Designing a minibinder against a Ruminococcus thioredoxin

The target was a thioredoxin from an unclassified Ruminococcus, a member of a family of small proteins that carry out thiol–disulfide exchange.

Target sequence: MDEIELFAENFHEEVIDSELPVLIDFWAPWCGPCRAAAPAVAELAEELAELAEELAGRAKVCKVNVDEAPELASEFEVMNIPTFMVFKDGECIGREVGFRGKNSLTALLGL

The starting design was a 68-residue minibinder: GEAELVAELSRLSDMALPPAAEVTALIRKFREAAKNEKDREARLRYELYARYLLNEWGKMPGIPKELQ

Structure prediction before any mutation:
């Protein structure tokens, strides 16, 4: 299952209404550290897909391209990229500025 | 315009240690663009781009402290 791209129009449905914890990757194509983090984020998303073993269906991974949805980045006061946020039951329960490894993201999700 | 500034941002962001003078100049260009921009989404992008440069390299030698 691929990462879900977020915009203002689908944020509520995909994040607030989600029955699963949601990891959001705030990124941009020009951001070098974002590109360096992308393989780990994609690997995590694949492990969370229904076909993944232990983590299947435990969370979902979304992304916000700050060039295409700057109002989402502004709304959540994203000052640096990449920034990772975790939502659960419609609330932000975790935030990590910068990429510190895949295991740090798994921990942020509570997995 | 914006596309050319973003291309410059991308090029500097791919470097391990970009020249301080180029980082400084680009920060100033984005801040000036933000000041002059009436479209809210574009202004937010310019502000974010300037913040990104400062967070990544604002403390490197050669960056003026008044930018921080």
């Amino acid at each position: 299952m691929d990462e879900i791209e977020l915009f203002a129009e689908n944020f509520h449905e995909e994040v607030i209404d989600s029955e699963l914890p949601v990891l959001i990757d705030f990124w941009a194509p020009w951001c070098g550290p974002c590109r360096a983090a992308a393989p780990a984020v994609a690997e995590l998303a694949e492990e969370l897909a229904e076909l993944a073993e232990e983590l299947a269906g435990r969370a979902k991974v979304c992304k916000v391209n700050v060039d295409e949805a700057p109002e989402l980045a502004s709304e959540f006061e994203v000052m640096n990229i990449p920034t990772f946020m975790v939502f659960k039951d419609g609330e932000c329960i975790g935030r990590e500025v910068g990429f510190r490894g895949k295991n740090s993201l798994t921990a942020l999700l509570g997995l | 315009g914006e596309a050319e500034l973003v291309a410059e941002l991308s090029r500097l962001s791919d470097m391990a240690l970009p020249p301080a003078a180029e980082v400084t100049a680009l920060i100033r260009k984005f801040r000036e663009a933000a000041k002059n921009e009436k479209d809210r989404e574009a202004r937010l992008r310019y502000e974010l781009y300037a913040r990104y440069l400062l967070n990544e390299w604002g403390k490197m030698p050669g960056i003026p402290k008044e930018l921080q």

The site on the target included the active-site stretch W30, C31, G32 and P33, with R35 nearby. It extended over loop residues V66 and D67, a helix bearing P70, E71, A73 and S74, and the loop from V78 to I81. The binder met this surface with its first and third helices.

All structures and outcomes here were computed rather than measured. Each mutant was built on, and compared with, the best design so far, called the baseline.

Mutant 1. R51I was predicted to reduce affinity. R51, on the binder's third helix, had rested against target M79, and the mutant could not be placed reliably on the target. A short, branched isoleucine may have been a poor substitute for the long, flexible stem of arginine.

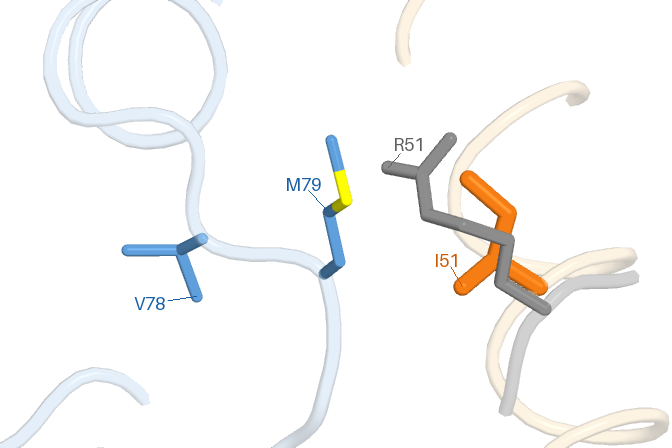
R51I near target V78 and M79, with the old side chain in gray, the new one in orange and target residues in blue. Throughout, dashed lines are the polar contacts of just the one model drawn; the description keeps to bonds found in a majority of the models.

Mutant 2. S10I+R51L yielded a binder predicted to grip the target less firmly. S10, on the first helix, had touched target W30, while R51 had touched M79. With the modelled complex uncertain, neither change could be singled out, although both hydrophobic replacements for R51 had now appeared in poorer designs.

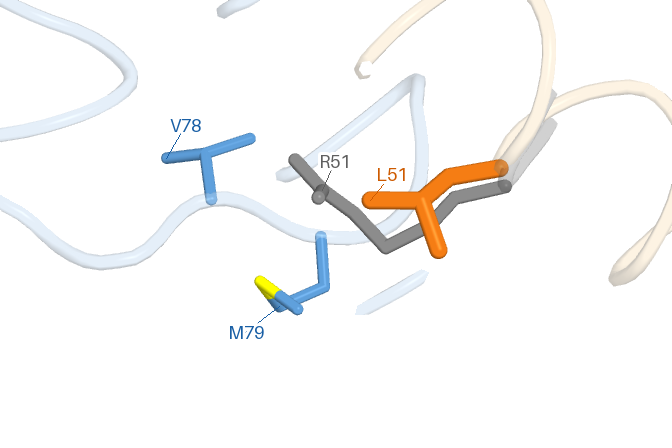
R51L near target V78 and M79.

Mutant 3. With R40N, predicted binding stayed about level, and the baseline was kept. Binder R40, on the third helix, had formed a salt bridge with target E71, whereas asparagine made no lasting contact. The bridge apparently contributed little, as is common for charge pairs exposed to water.

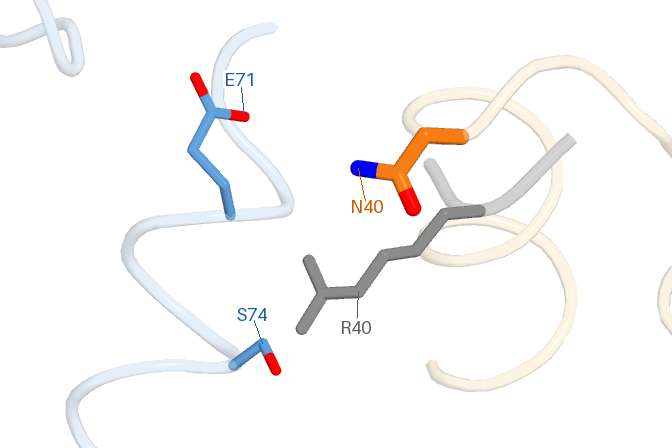
R40N near target E71 and S74.

Mutant 4. R40Y was roughly neutral for predicted affinity and was not retained. Tyrosine also gave up the bridge to target E71 and found no stable partner. Two dissimilar replacements thus suggested that binder position 40 was tolerant.

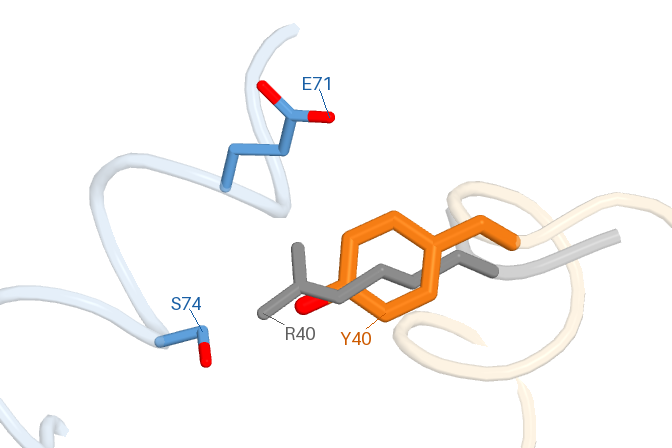
R40Y near target E71 and S74.

Mutant 5. R45F gave a binder expected to hold the target far less firmly. R45, on the third helix, had lain against target D67 and P70, and the mutant had no dependable binding orientation. A rigid, uncharged ring plausibly suited this acidic neighborhood less well than a flexible, positive side chain.

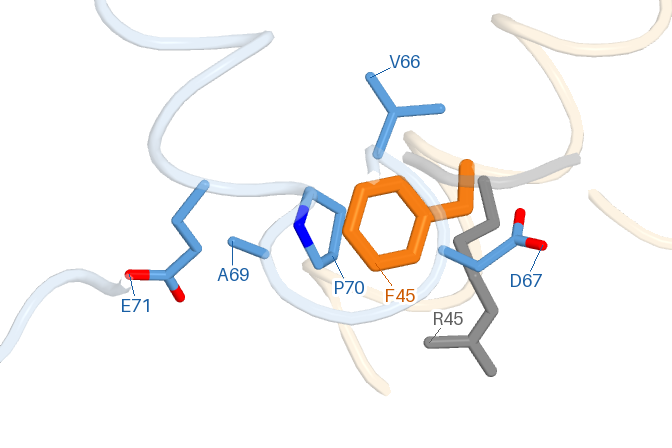
R45F, with the mutant laid onto the earlier design's pose, near target V66, D67, A69, P70 and E71.

Mutant 6. On making E56D, predicted binding went down. Binder E56, on the third helix, had only grazed target P33, and aspartate kept its charge while shortening it by one carbon. The placement of the mutant was uncertain, and so faint an original contact did not explain the loss.

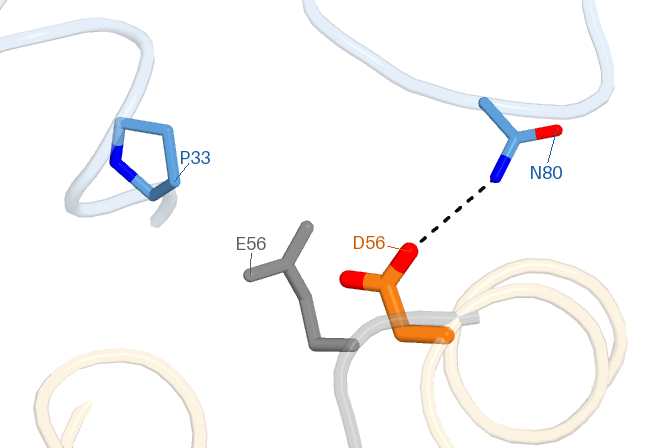
E56D near target P33 and N80.

Mutant 7. L9I+E56G lowered the predicted affinity. Binder L9, on the first helix, had leaned on target W30, and E56 had brushed P33, but the new contacts could not be established. Isoleucine and especially glycine favor helices less than the residues they replaced, so either change might have been responsible.

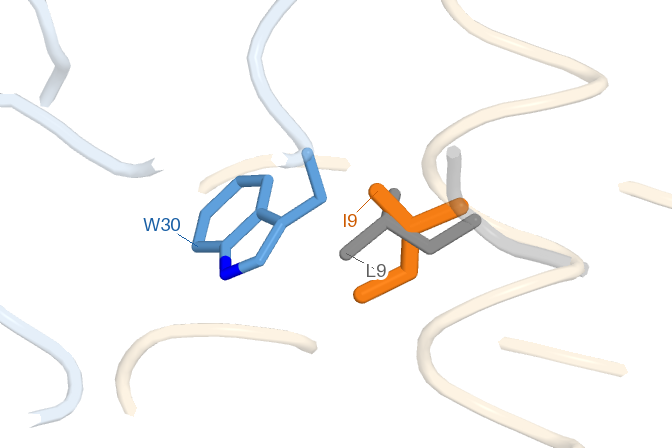
L9I beside target W30.

Mutant 8. E41M produced a binder predicted to grip more firmly, and it became the baseline. E41, on the third helix, had contacted target P70 and E71, bringing two negative charges close together. Methionine kept both contacts without that repulsion, which probably accounted for the gain.

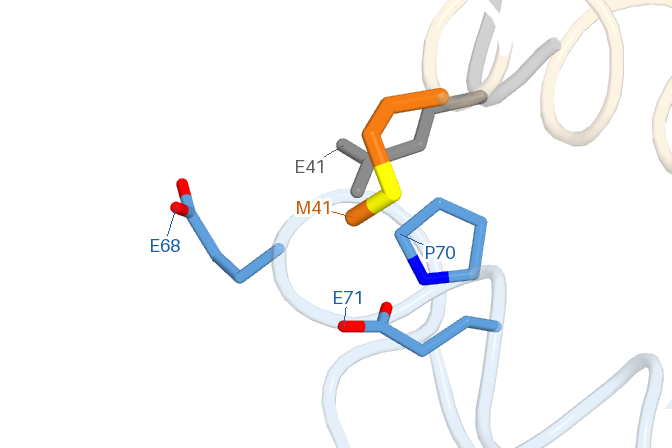
E41M near target E68, P70 and E71.

Mutant 9. After V6E, computed binding stayed much the same, so the baseline stood. V6, on the binder's first helix, had only skimmed target W30, and glutamate made no steady contact. Binder R45 gained a hydrogen bond to the backbone of target D67, while binder S13 lost those to the backbones of W30 and G32. Position 6 appeared to be peripheral.

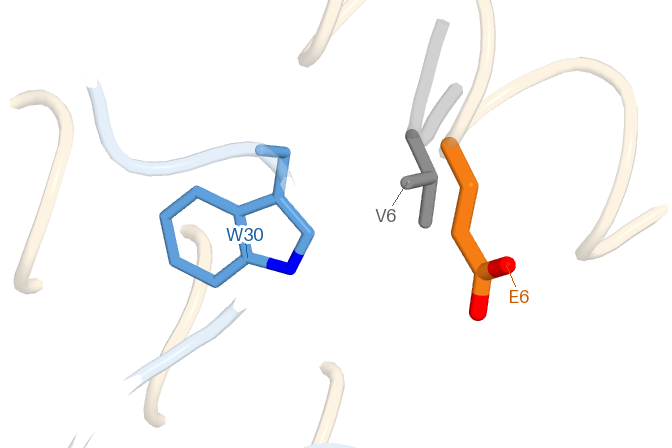
V6E beside target W30.

Mutant 10. L9A+L44F was an affinity-reducing pair in the predictions. Alanine lost the contact that binder L9 had made with target W30, and phenylalanine at 44, on the third helix, touched A73 and S74 instead of P70 and S74. Neighbors shifted too: binder M41 reached S74, L48 traded W30 for M79, Y49 came away from D67, and S13 lost its hydrogen bond to G32. Poorer coverage of W30 was a plausible cause, but the two changes were not separated.

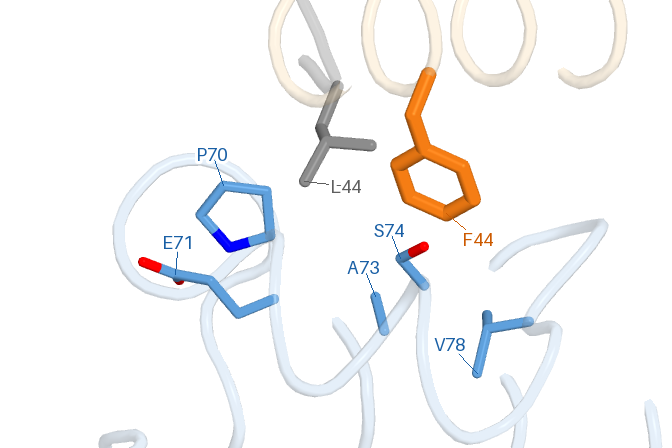
L44F near target P70, E71, A73, S74 and V78.

Mutant 11. T24I+Y49R yielded a binder predicted to grip far more firmly, and both changes entered the baseline. Position 24, on the second helix, had no steady target contact before or after. At 49, on the third helix, arginine preserved the contact with target W30 and replaced tyrosine's hydrogen bond to D67 with a salt bridge, although binder S13 lost its hydrogen bond to the W30 backbone. The new charge pair was an attractive explanation, but an indirect contribution from T24I could not be excluded.

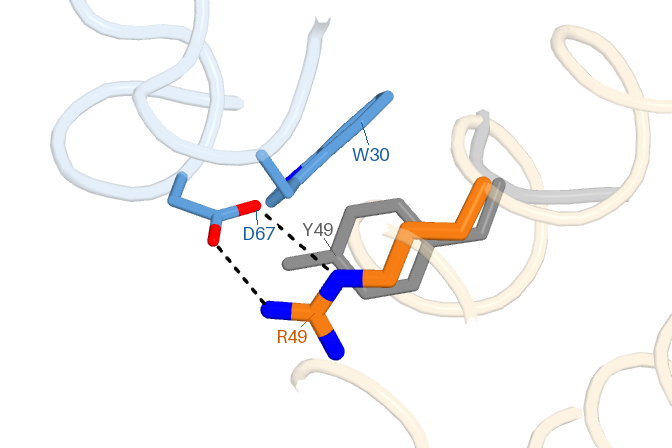
Y49R between target W30 and D67.

Mutant 12. With R49K, predicted binding fell. Lysine still touched target W30 and bridged to D67, and the only contact lost was between binder L44 and target S74. Positive charge alone was apparently insufficient. Arginine's flat guanidinium group may have fitted better between an aromatic ring and a carboxylate.

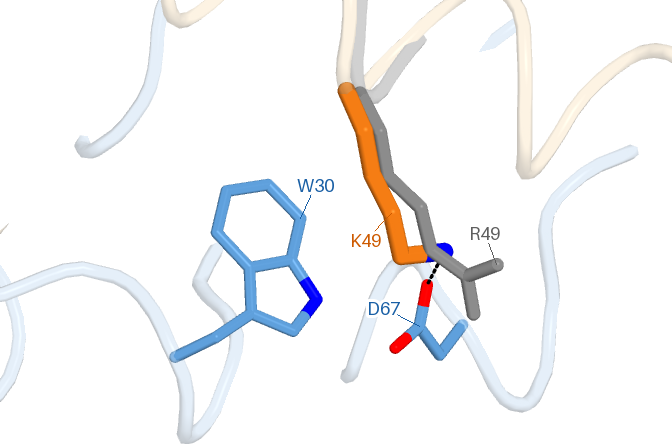
R49K between target W30 and D67.

Mutant 13. R49E caused a large drop in predicted affinity. Glutamate remained against target W30 but put a negative charge beside D67, turning attraction into repulsion. Together with the smaller loss from lysine, this suggested that both charge and shape mattered at binder position 49.

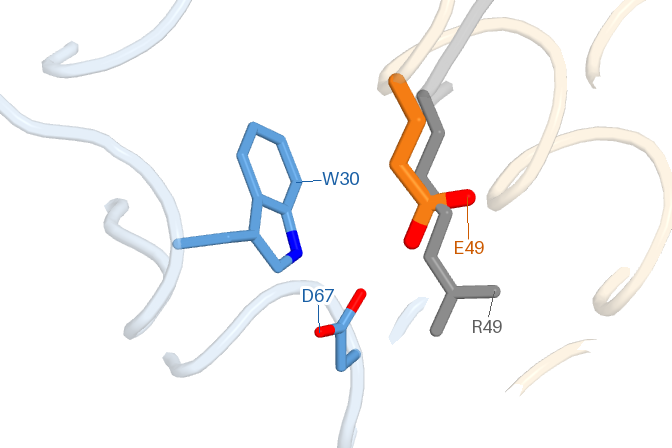
R49E between target W30 and D67.

Mutant 14. Y52F gave a binder expected to grip about as firmly as the baseline, and it was not carried forward. Phenylalanine, on the third helix, kept tyrosine's contacts with target W30, C31 and I81 and added P33, while binder R45 gained a hydrogen bond to the D67 backbone. The ring seemed to do the work in this nonpolar patch, with little need for the hydroxyl.

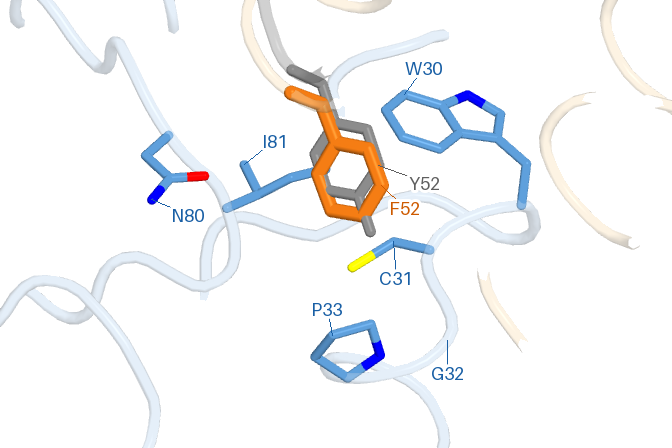
Y52F among target W30, C31, G32, P33, N80 and I81.

Mutant 15. When E56F was made, predicted binding declined. Phenylalanine settled against target P33, which the binder's glutamate had scarcely reached, so more contact did not make a better design. Glutamate had outperformed both a shorter acid and a bulky ring, for reasons the contacts left unclear.

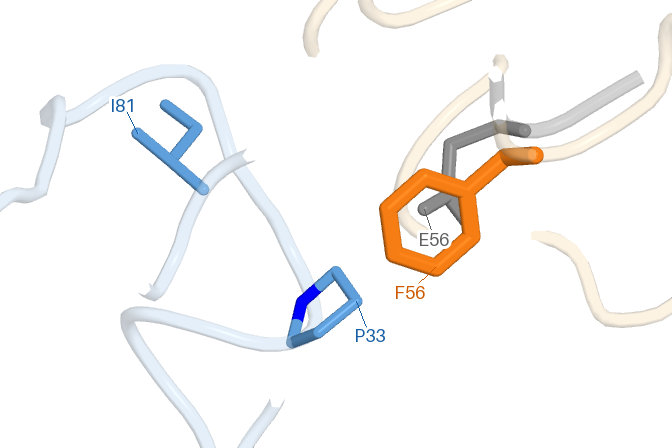
E56F near target P33 and I81.

Mutant 16. S10D was predicted to weaken affinity. Binder position 10 exchanged its contact with target W30 for a salt bridge to R35, and binder V6 also left W30. The backbone hydrogen bond from binder S13 moved from G32 to W30, while Y52 bonded to the G32 backbone and E56 pressed against P33. These new interactions seemingly failed to repay the looser packing around the tryptophan.

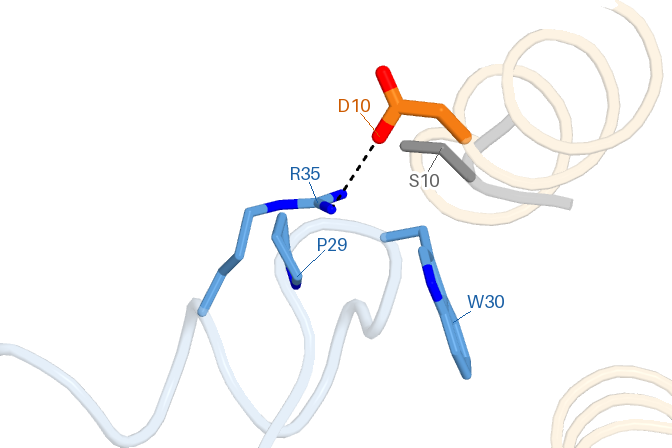
S10D near target P29, W30 and R35.

Mutant 17. L48F yielded a binder predicted to grip more firmly, and it became the baseline. Leucine, midway along the third helix, had touched target W30 and V66. Phenylalanine kept both and also reached A73, V78, M79, N80 and I81, probably filling a largely hydrophobic hollow more completely. Binder Y52 shifted from C31 to N80, and E56 took over from N55 in hydrogen bonding to N80.

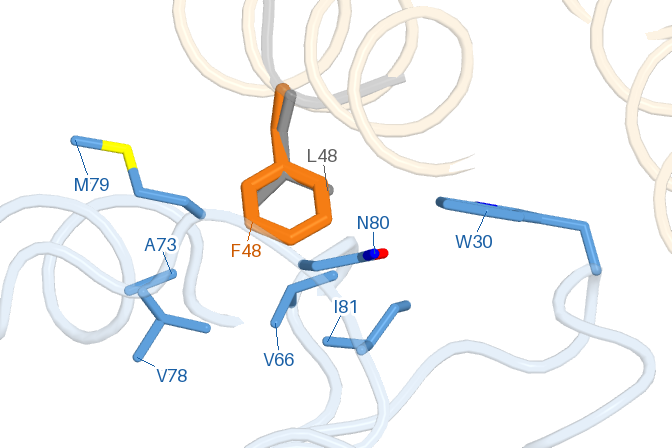
L48F among target W30, V66, A73, V78, M79, N80 and I81.

The best design carried T24I+E41M+L48F+Y49R. It was predicted to bind far better than the starting design, with a confidently modelled interface.

Final sequence: GEAELVAELSRLSDMALPPAAEVIALIRKFREAAKNEKDRMARLRYEFRARYLLNEWGKMPGIPKELQ

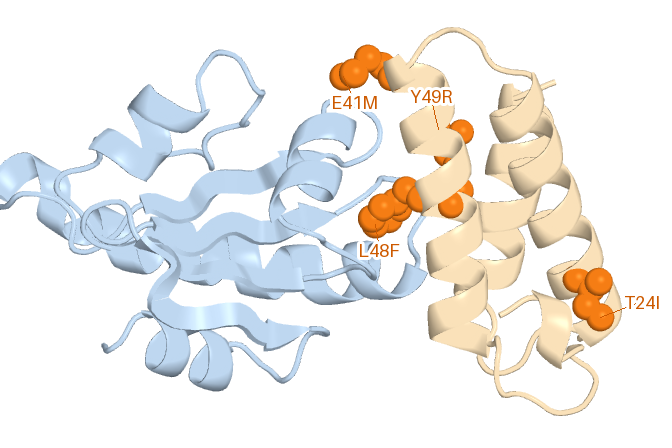
The final complex, with the target in pale blue, the binder in pale orange and side chains that differ from the start as orange spheres.

Against this target, the predictions favored an interface built around W30 and the adjoining hollow. On the binder, that meant phenylalanine at 48, an aromatic ring at 52, and L9 and S10 left against the tryptophan. Along the target's acidic edge, they favored arginine at 49 to pair with D67, arginine at 45, and uncharged methionine at 41 beside P70 and E71. R51 and E56 were best left in place near the M79–N80 loop, whereas positions 6 and 40 tolerated the changes tried. The predictions argued against acids facing D67 or E71, aromatic rings at 45 or 56, and giving up contact with W30 for a salt bridge to R35.